# Shaping a nanobody against an LprI-like domain

The target is a lysozyme inhibitor LprI-like N-terminal domain-containing protein from Acidobacteriota, and the sequence shown may be only one domain of it.

Target sequence: MKLAALFLILFATAAGSSLRQDTQKPDPCAKALSQADMNDCWGREYKAADATLNQVYRQLVSKLDDQEKAQLKEAESAWLKYRDANCEFVADQYKGGTMRPMAHAICLTDMTKNRTAELRIQIEERDR

The site combines two stretches of loop, around Gln24 to Ser34 and Lys95 to Thr98, with helical residues that include Gln35, Met38, Tyr94, Met99, Met102, Ile106 and Asp110.

The binder is a nanobody whose variable loops are called CDR1, CDR2 and CDR3. Its residues are numbered sequentially along the chain.

Starting design: EVQLVESGGGLVQAGGSLRLSCVASGIKLGTRHIAWYRQPPGNERDWVATIGPEETKSADSVKGRFTVSRDNAKNTLYLQMNSLEPEDTATYYCWDFRSRIWGQGTLVTVSS

Predicted starting complex, target first:
Amino acid sequence: MKLAALFLILFATAAGSSLRQDTQKPDPCAKALSQADMNDCWGREYKAADATLNQVYRQLVSKLDDQEKAQLKEAESAWLKYRDANCEFVADQYKGGTMRPMAHAICLTDMTKNRTAELRIQIEERDR
Amino acid sequence: EVQLVESGGGLVQAGGSLRLSCVASGIKLGTRHIAWYRQPPGNERDWVATIGPEETKSADSVKGRFTVSRDNAKNTLYLQMNSLEPEDTATYYCWDFRSRIWGQGTLVTVSS
Repeated sequence: MKLAALFLILFATAAGSSLRQDTQKPDPCAKALSQADMNDCWGREYKAADATLNQVYRQLVSKLDDQEKAQLKEAESAWLKYRDANCEFVADQYKGGTMRPMAHAICLTDMTKNRTAELRIQIEERDR
Repeated sequence: EVQLVESGGGLVQAGGSLRLSCVASGIKLGTRHIAWYRQPPGNERDWVATIGPEETKSADSVKGRFTVSRDNAKNTLYLQMNSLEPEDTATYYCWDFRSRIWGQGTLVTVSS
């Protein structure tokens, strides 16, 4: 008389989108194991970051009129003073210790890379 | 969220041994460089030992006495401290190089 239909329910659970982990920056000093090696590596990283900032700063200046150049120079001068003062404050948690140079260079590197990114945004705005 | 939690500190007689643990969450230790640092009372935080994915290195002041190792299944870093001296008295911290996160520290006191 009546046979009930059998269920084939394939539950495709929605694979949770893999939680997107924000990509962390590579550790450029991953092979530096001792404190001395870490200090040296981060010192070089800072020098490279500072050189890149100066290159990007000059690129931005090349797109500016005289009033804009003066405004940027004032802003950058203030930012440099802030960077230096802030990283002395951060590094002085470790004053007198062998870790201080590493902590100082990491702070300088991070702030300098962030500033470079801000200046690149200004370049992009002017290229539109 | 990255967290590092140290434990295993305590009071020990000179010549004794302790094993410190650093349990990590939010990272996988097998892919990281993690270090032990120590801060003696009233003094600076100094490097003790580093473990990377394939290698380890220790400060000269502790070589032959301290061994760093890890258990990836437990996501835990260890510091085995042998032949302890009063000069080893300090708060011991673990530190993740990439995230720059410190643990809260665990105090080791070595009495003479």

Every structure and every verdict on binding here is computed, not measured. The starting design has no reliably predicted pose on the target. Each round makes one change to the best design so far and is compared with that design.

## CDR2 and CDR3

Round 1. What does p.Thr50Arg do in the binder's CDR2?

Prediction: The variant ranks lower, and Thr50 stays. Arginine is much longer than threonine and adds a positive charge, but neither design can be placed with confidence, so no contact explains the drop.

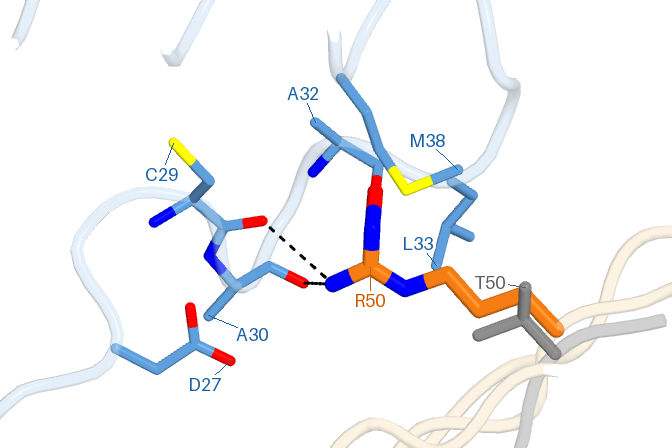
The p.Thr50Arg change near target Asp27, Leu33 and Met38, with the old side chain gray, the new one orange and target residues blue. Each close-up shows one of several predicted models, with close polar atoms joined by dashes; the description keeps to bonds found in a majority of the models.

Round 2. How does p.Thr56Asn, farther along CDR2, fare?

Prediction: It ranks about level and is not kept. Asn56 only grazes target Leu33, which suggests that this exchange of small polar side chains adds little.

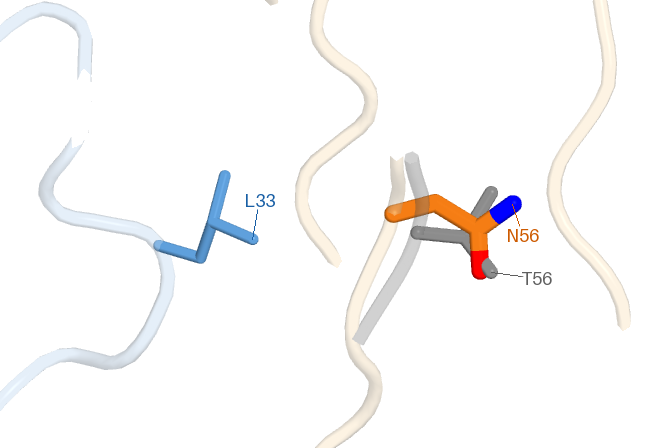
The p.Thr56Asn change beside target Leu33.

Round 3. Does p.Arg100Lys in CDR3 make a difference?

Prediction: The modelled interaction is essentially unchanged, so Arg100 remains. Lysine preserves the positive charge and rests against target Ile106. The starting pose is too uncertain for a comparison of contacts.

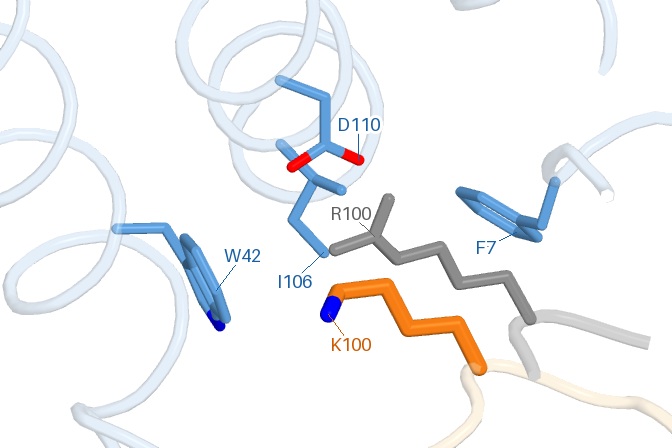
The p.Arg100Lys change with target Trp42, Ile106 and Asp110.

Round 4. What follows from p.Lys57Gln in CDR2?

Prediction: This change comes out ahead and is carried forward. The binder now has a credible pose, with Gln57 lying against target Leu33. A neutral side chain may suit that hydrophobic neighbor better than a charged one.

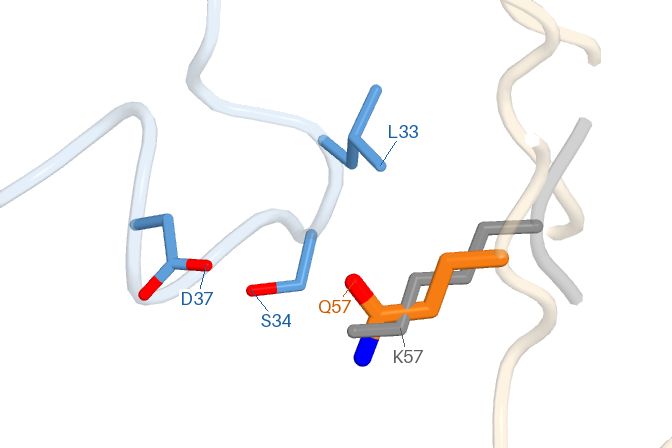
The p.Lys57Gln change with target Leu33, Ser34 and Asp37.

Round 5. With Gln57 in place, what is the effect of p.Thr50Pro?

Prediction: The predicted effect is strongly negative, and the change is dropped. Binder Thr50 touches target Leu33 and hydrogen-bonds to its backbone, whereas the proline variant has no dependable pose. Proline lacks a hydroxyl and constrains the chain, and either could be responsible.

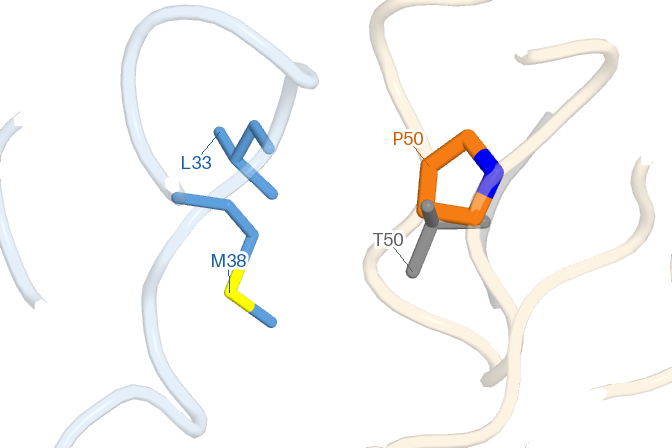
The p.Thr50Pro change with target Leu33 and Met38.

Round 6. How does the design respond to p.Arg98Tyr in CDR3?

Prediction: It comes out behind, so Arg98 stays. The arginine lies along target Lys25 and Asp27, and with tyrosine the pose becomes uncertain. A flexible, positive side chain plausibly suits the neighborhood of Asp27 better than a stiff aromatic ring.

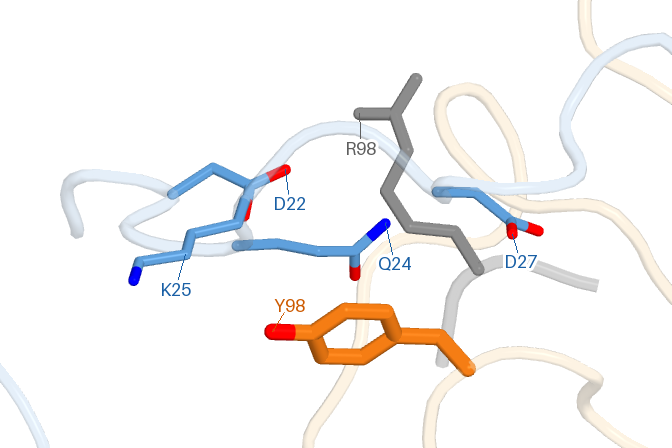
The p.Arg98Tyr change with target Gln24, Lys25 and Asp27.

## CDR1 and CDR2

Round 7. What happens with p.Arg32Glu in CDR1?

Prediction: The change is predicted to weaken binding and is set aside. Binder Arg32 forms a salt bridge with target Asp22, while the variant cannot be placed reliably. Reversing the charge probably turns that attraction into repulsion.

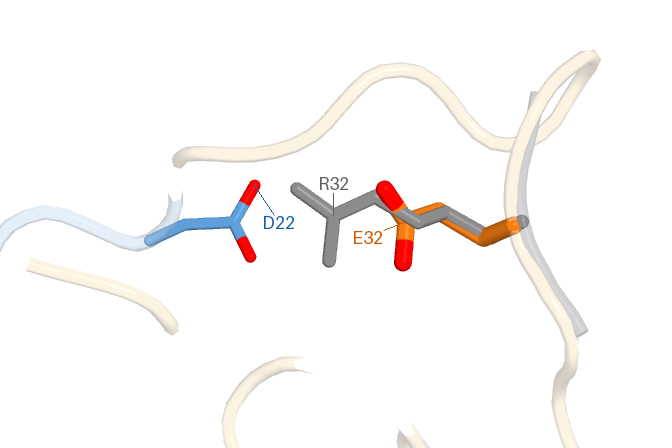
The p.Arg32Glu change near target Asp22, with the variant laid onto the earlier design's pose.

Round 8. Next door in CDR1, how does p.His33Leu rank?

Prediction: It ranks far lower, and His33 is retained. The histidine sits against target Ala30 and hydrogen-bonds to its backbone. Leucine's side chain cannot make that bond, a likely reason why no convincing pose remains.

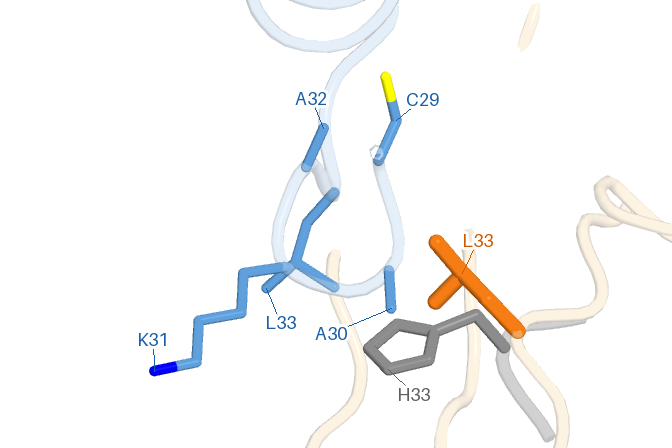
The p.His33Leu change by target Cys29, Ala30 and Leu33, with the variant laid onto the earlier design's pose.

Round 9. Back in CDR2, what comes of p.Gln57Pro?

Prediction: The ranking hardly moves, and Gln57 stays. Proline leans on target Leu33 just as glutamine does, so the amide seems dispensable.

Elsewhere, gains and losses appear to balance. Binder His33 moves its hydrogen bond from target Ala30 to Asp27 and touches Met38, while binder Phe97 meets target Met102. Binder Tyr37 loses its packing against target Gln35, and binder Arg100 no longer has its charge close to that of target Lys25.

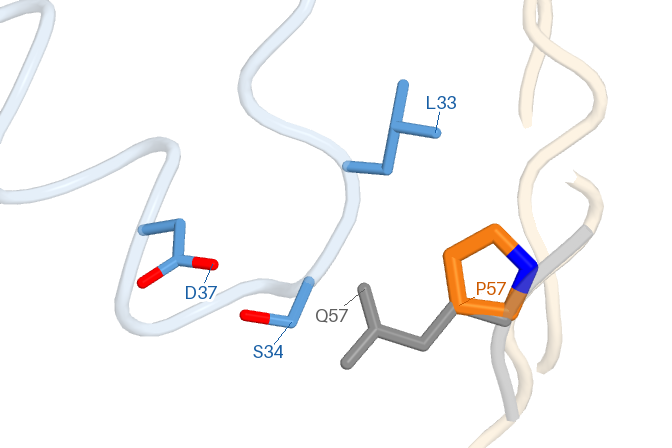
The p.Gln57Pro change with target Leu33, Ser34 and Asp37.

Round 10. Where does p.Thr50Asn leave the design?

Prediction: The modelled interaction gets much weaker, so Thr50 is kept. The variant has no trustworthy pose to replace threonine's packing and hydrogen bond at target Leu33. Asparagine can also form hydrogen bonds, so polarity alone seems insufficient, and shape and reach probably matter too.

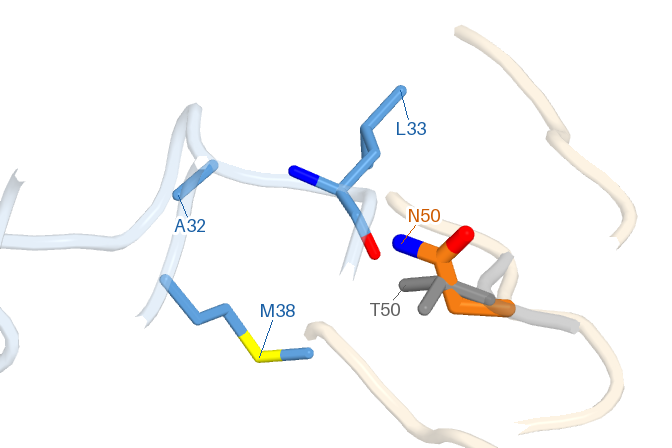
The p.Thr50Asn change by target Ala32, Leu33 and Met38, with the variant laid onto the earlier design's pose.

Round 11. What does p.His33Lys do in CDR1?

Prediction: It comes out far ahead, and Lys33 joins Gln57 in the best design so far. Where histidine bonded to the backbone of target Ala30, lysine forms a salt bridge with Asp27 and hydrogen-bonds to the backbone of Cys29 and Ala32. It also lies against Ala30 and Leu33.

This target loop seems to want a long side chain with a positive, hydrogen-donating tip, which would also explain leucine's poor showing. Beyond the loop, binder Trp95, Phe97 and Arg100 gain packing against target Met99, Met102 and Lys25, respectively, while binder Arg98 leaves target Asp27.

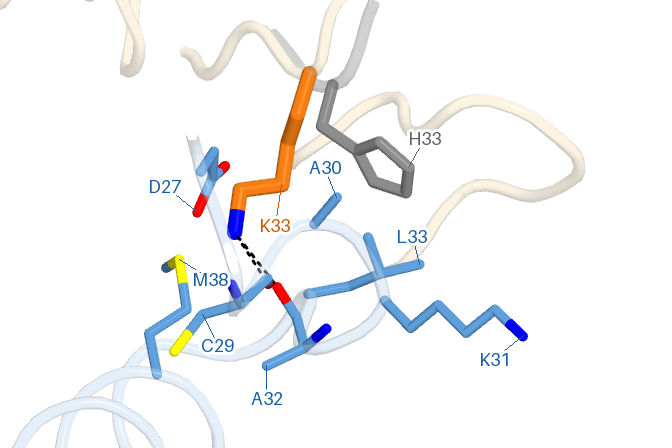
The p.His33Lys change with target Asp27, Cys29, Ala30, Ala32 and Leu33.

## CDR3 and CDR2

Round 12. How does p.Arg100Leu in CDR3 compare?

Prediction: The variant ranks lower and is not adopted. Binder Arg100 touches target Lys25 and Ile106 and forms a salt bridge with Asp110. Leucine keeps only the Ile106 contact, although binder Arg98 returns to target Asp27. The salt bridge appears to be worth more than relief from the like charge of Lys25.

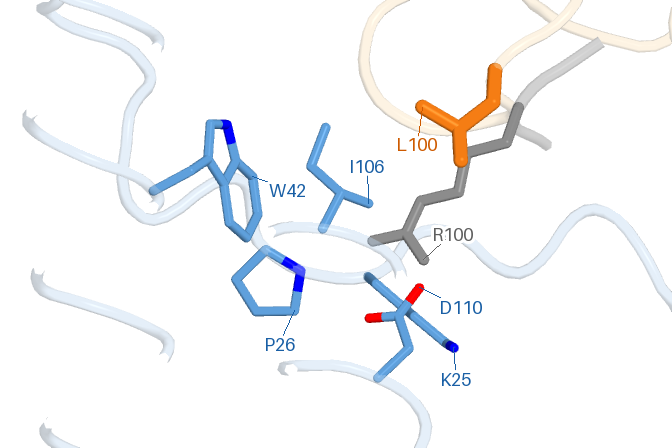
The p.Arg100Leu change with target Lys25, Ile106 and Asp110.

Round 13. What about p.Ser99Val, one position earlier?

Prediction: This change is predicted to strengthen binding, and Val99 is carried forward. Serine scarcely reaches target Gln24, whereas valine packs against it, probably because its branched side chain offers more nonpolar surface. Binder Gln57 also picks up contact with target Ser34.

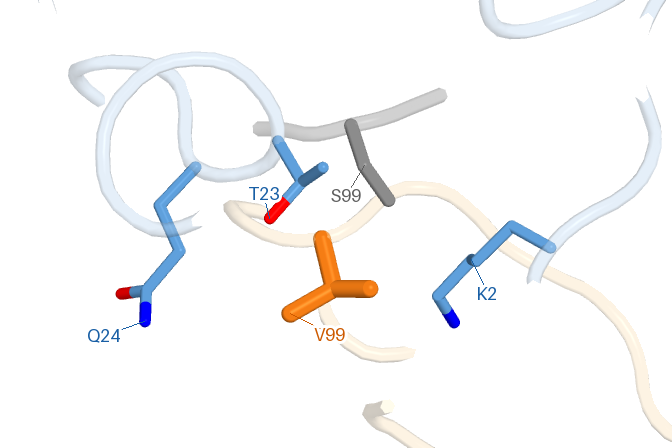
The p.Ser99Val change with target Thr23 and Gln24.

Round 14. What is the result of p.Thr50Val in CDR2?

Prediction: The design falls far behind, and Thr50 stays. Valine has nearly the shape of threonine, with a methyl in place of the hydroxyl. It still touches target Leu33 but loses the hydrogen bond to its backbone.

New hydrogen bonds from binder Asp46 to target Thr98 and from binder Gln57 to the backbone of target Ser34 do not compensate. Together with the other variants at position 50, this points to a precisely placed hydroxyl as the important feature.

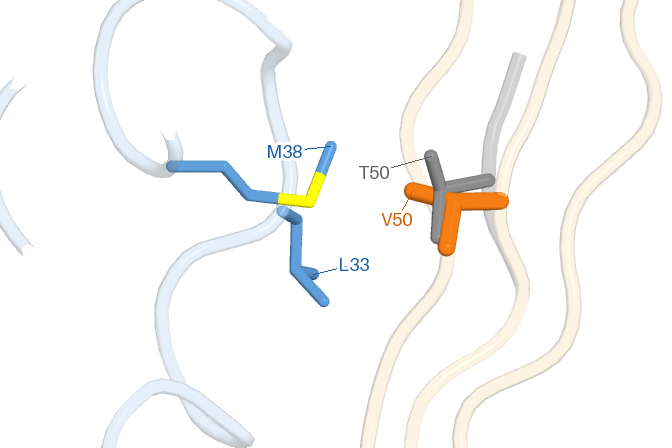
The p.Thr50Val change with target Leu33 and Met38.

Round 15. How does p.Arg100Ile fare in CDR3?

Prediction: The predicted effect is negative, so Arg100 is retained. Isoleucine makes no lasting contact with the target, giving up both the packing against Lys25 and the salt bridge with Asp110. As with leucine, the missing charge is a likely cause.

Binder Arg98 regains contact with target Asp27 but loses its backbone-to-backbone hydrogen bond with Lys25, and binder Gln57 slips off target Ser34.

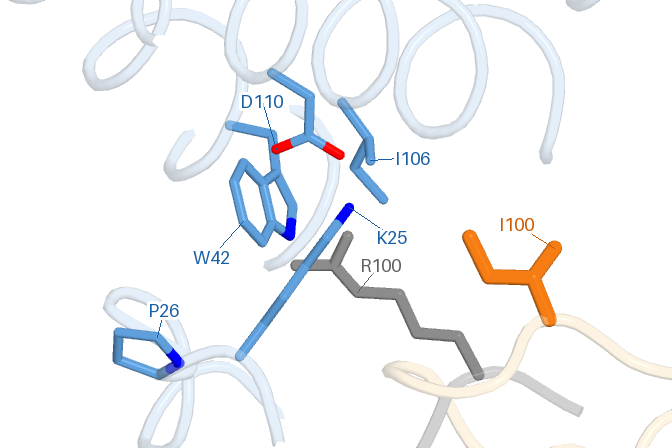
The p.Arg100Ile change with target Lys25, Ile106 and Asp110.

Round 16. What does p.Trp95Met do in CDR3?

Prediction: The two designs rank about the same, and Trp95 stays. Tryptophan rests on target Met99, while the smaller methionine finds no stable partner, and binder Gln57 loses contact with target Ser34. The contacts do not explain the tie, though this packing may simply contribute little.

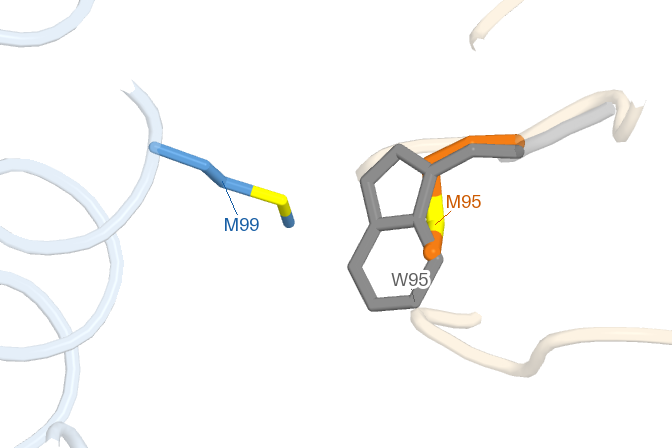
The p.Trp95Met change beside target Met99.

## The whole interface

The best design overall carries p.His33Lys, p.Lys57Gln and p.Ser99Val. It ranks far higher than the start and has a confidently predicted interface.

Final design: EVQLVESGGGLVQAGGSLRLSCVASGIKLGTRKIAWYRQPPGNERDWVATIGPEETQSADSVKGRFTVSRDNAKNTLYLQMNSLEPEDTATYYCWDFRVRIWGQGTLVTVSS

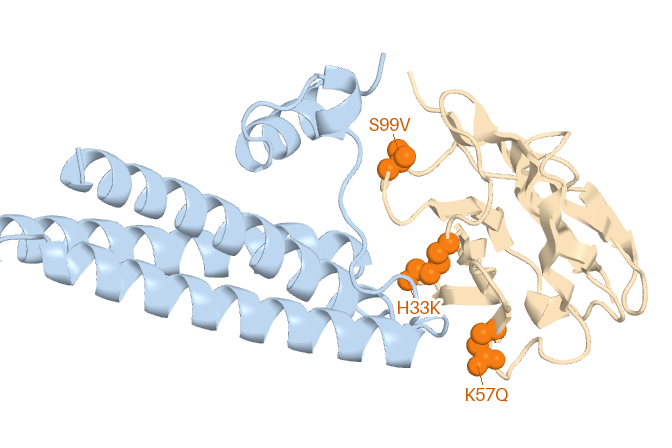
The final complex, with the target pale blue, the binder pale orange and the side chains that differ from the start as orange spheres.

The predictions favor a binder that grips the target loop from Asp27 to Leu33 with well-placed polar groups. Position 33 does best with lysine, which reaches both Asp27 and the loop backbone. Position 50 wants threonine, whose hydroxyl meets the backbone of Leu33. At position 57, neutral glutamine or proline can lie against that same leucine.

In CDR3, the predictions favor valine at 99 against target Gln24, arginine at 98 beside Lys25, and arginine at 100 paired with Asp110. Lysine at 100 ties with arginine, but only in the uncertainly placed starting design.

Binder aromatics cover the helices, with Tyr37 and Trp47 at target Gln35, Phe97 at Met38 and Met102, and Trp95 and Trp102 at Met99. Only Trp95 among these is tested, and it tolerates methionine.

The changes to avoid, on these predictions, are leucine at 33, leucine or isoleucine at 100, tyrosine at 98, glutamate at 32, and every replacement tried for Thr50, even the near-identical valine.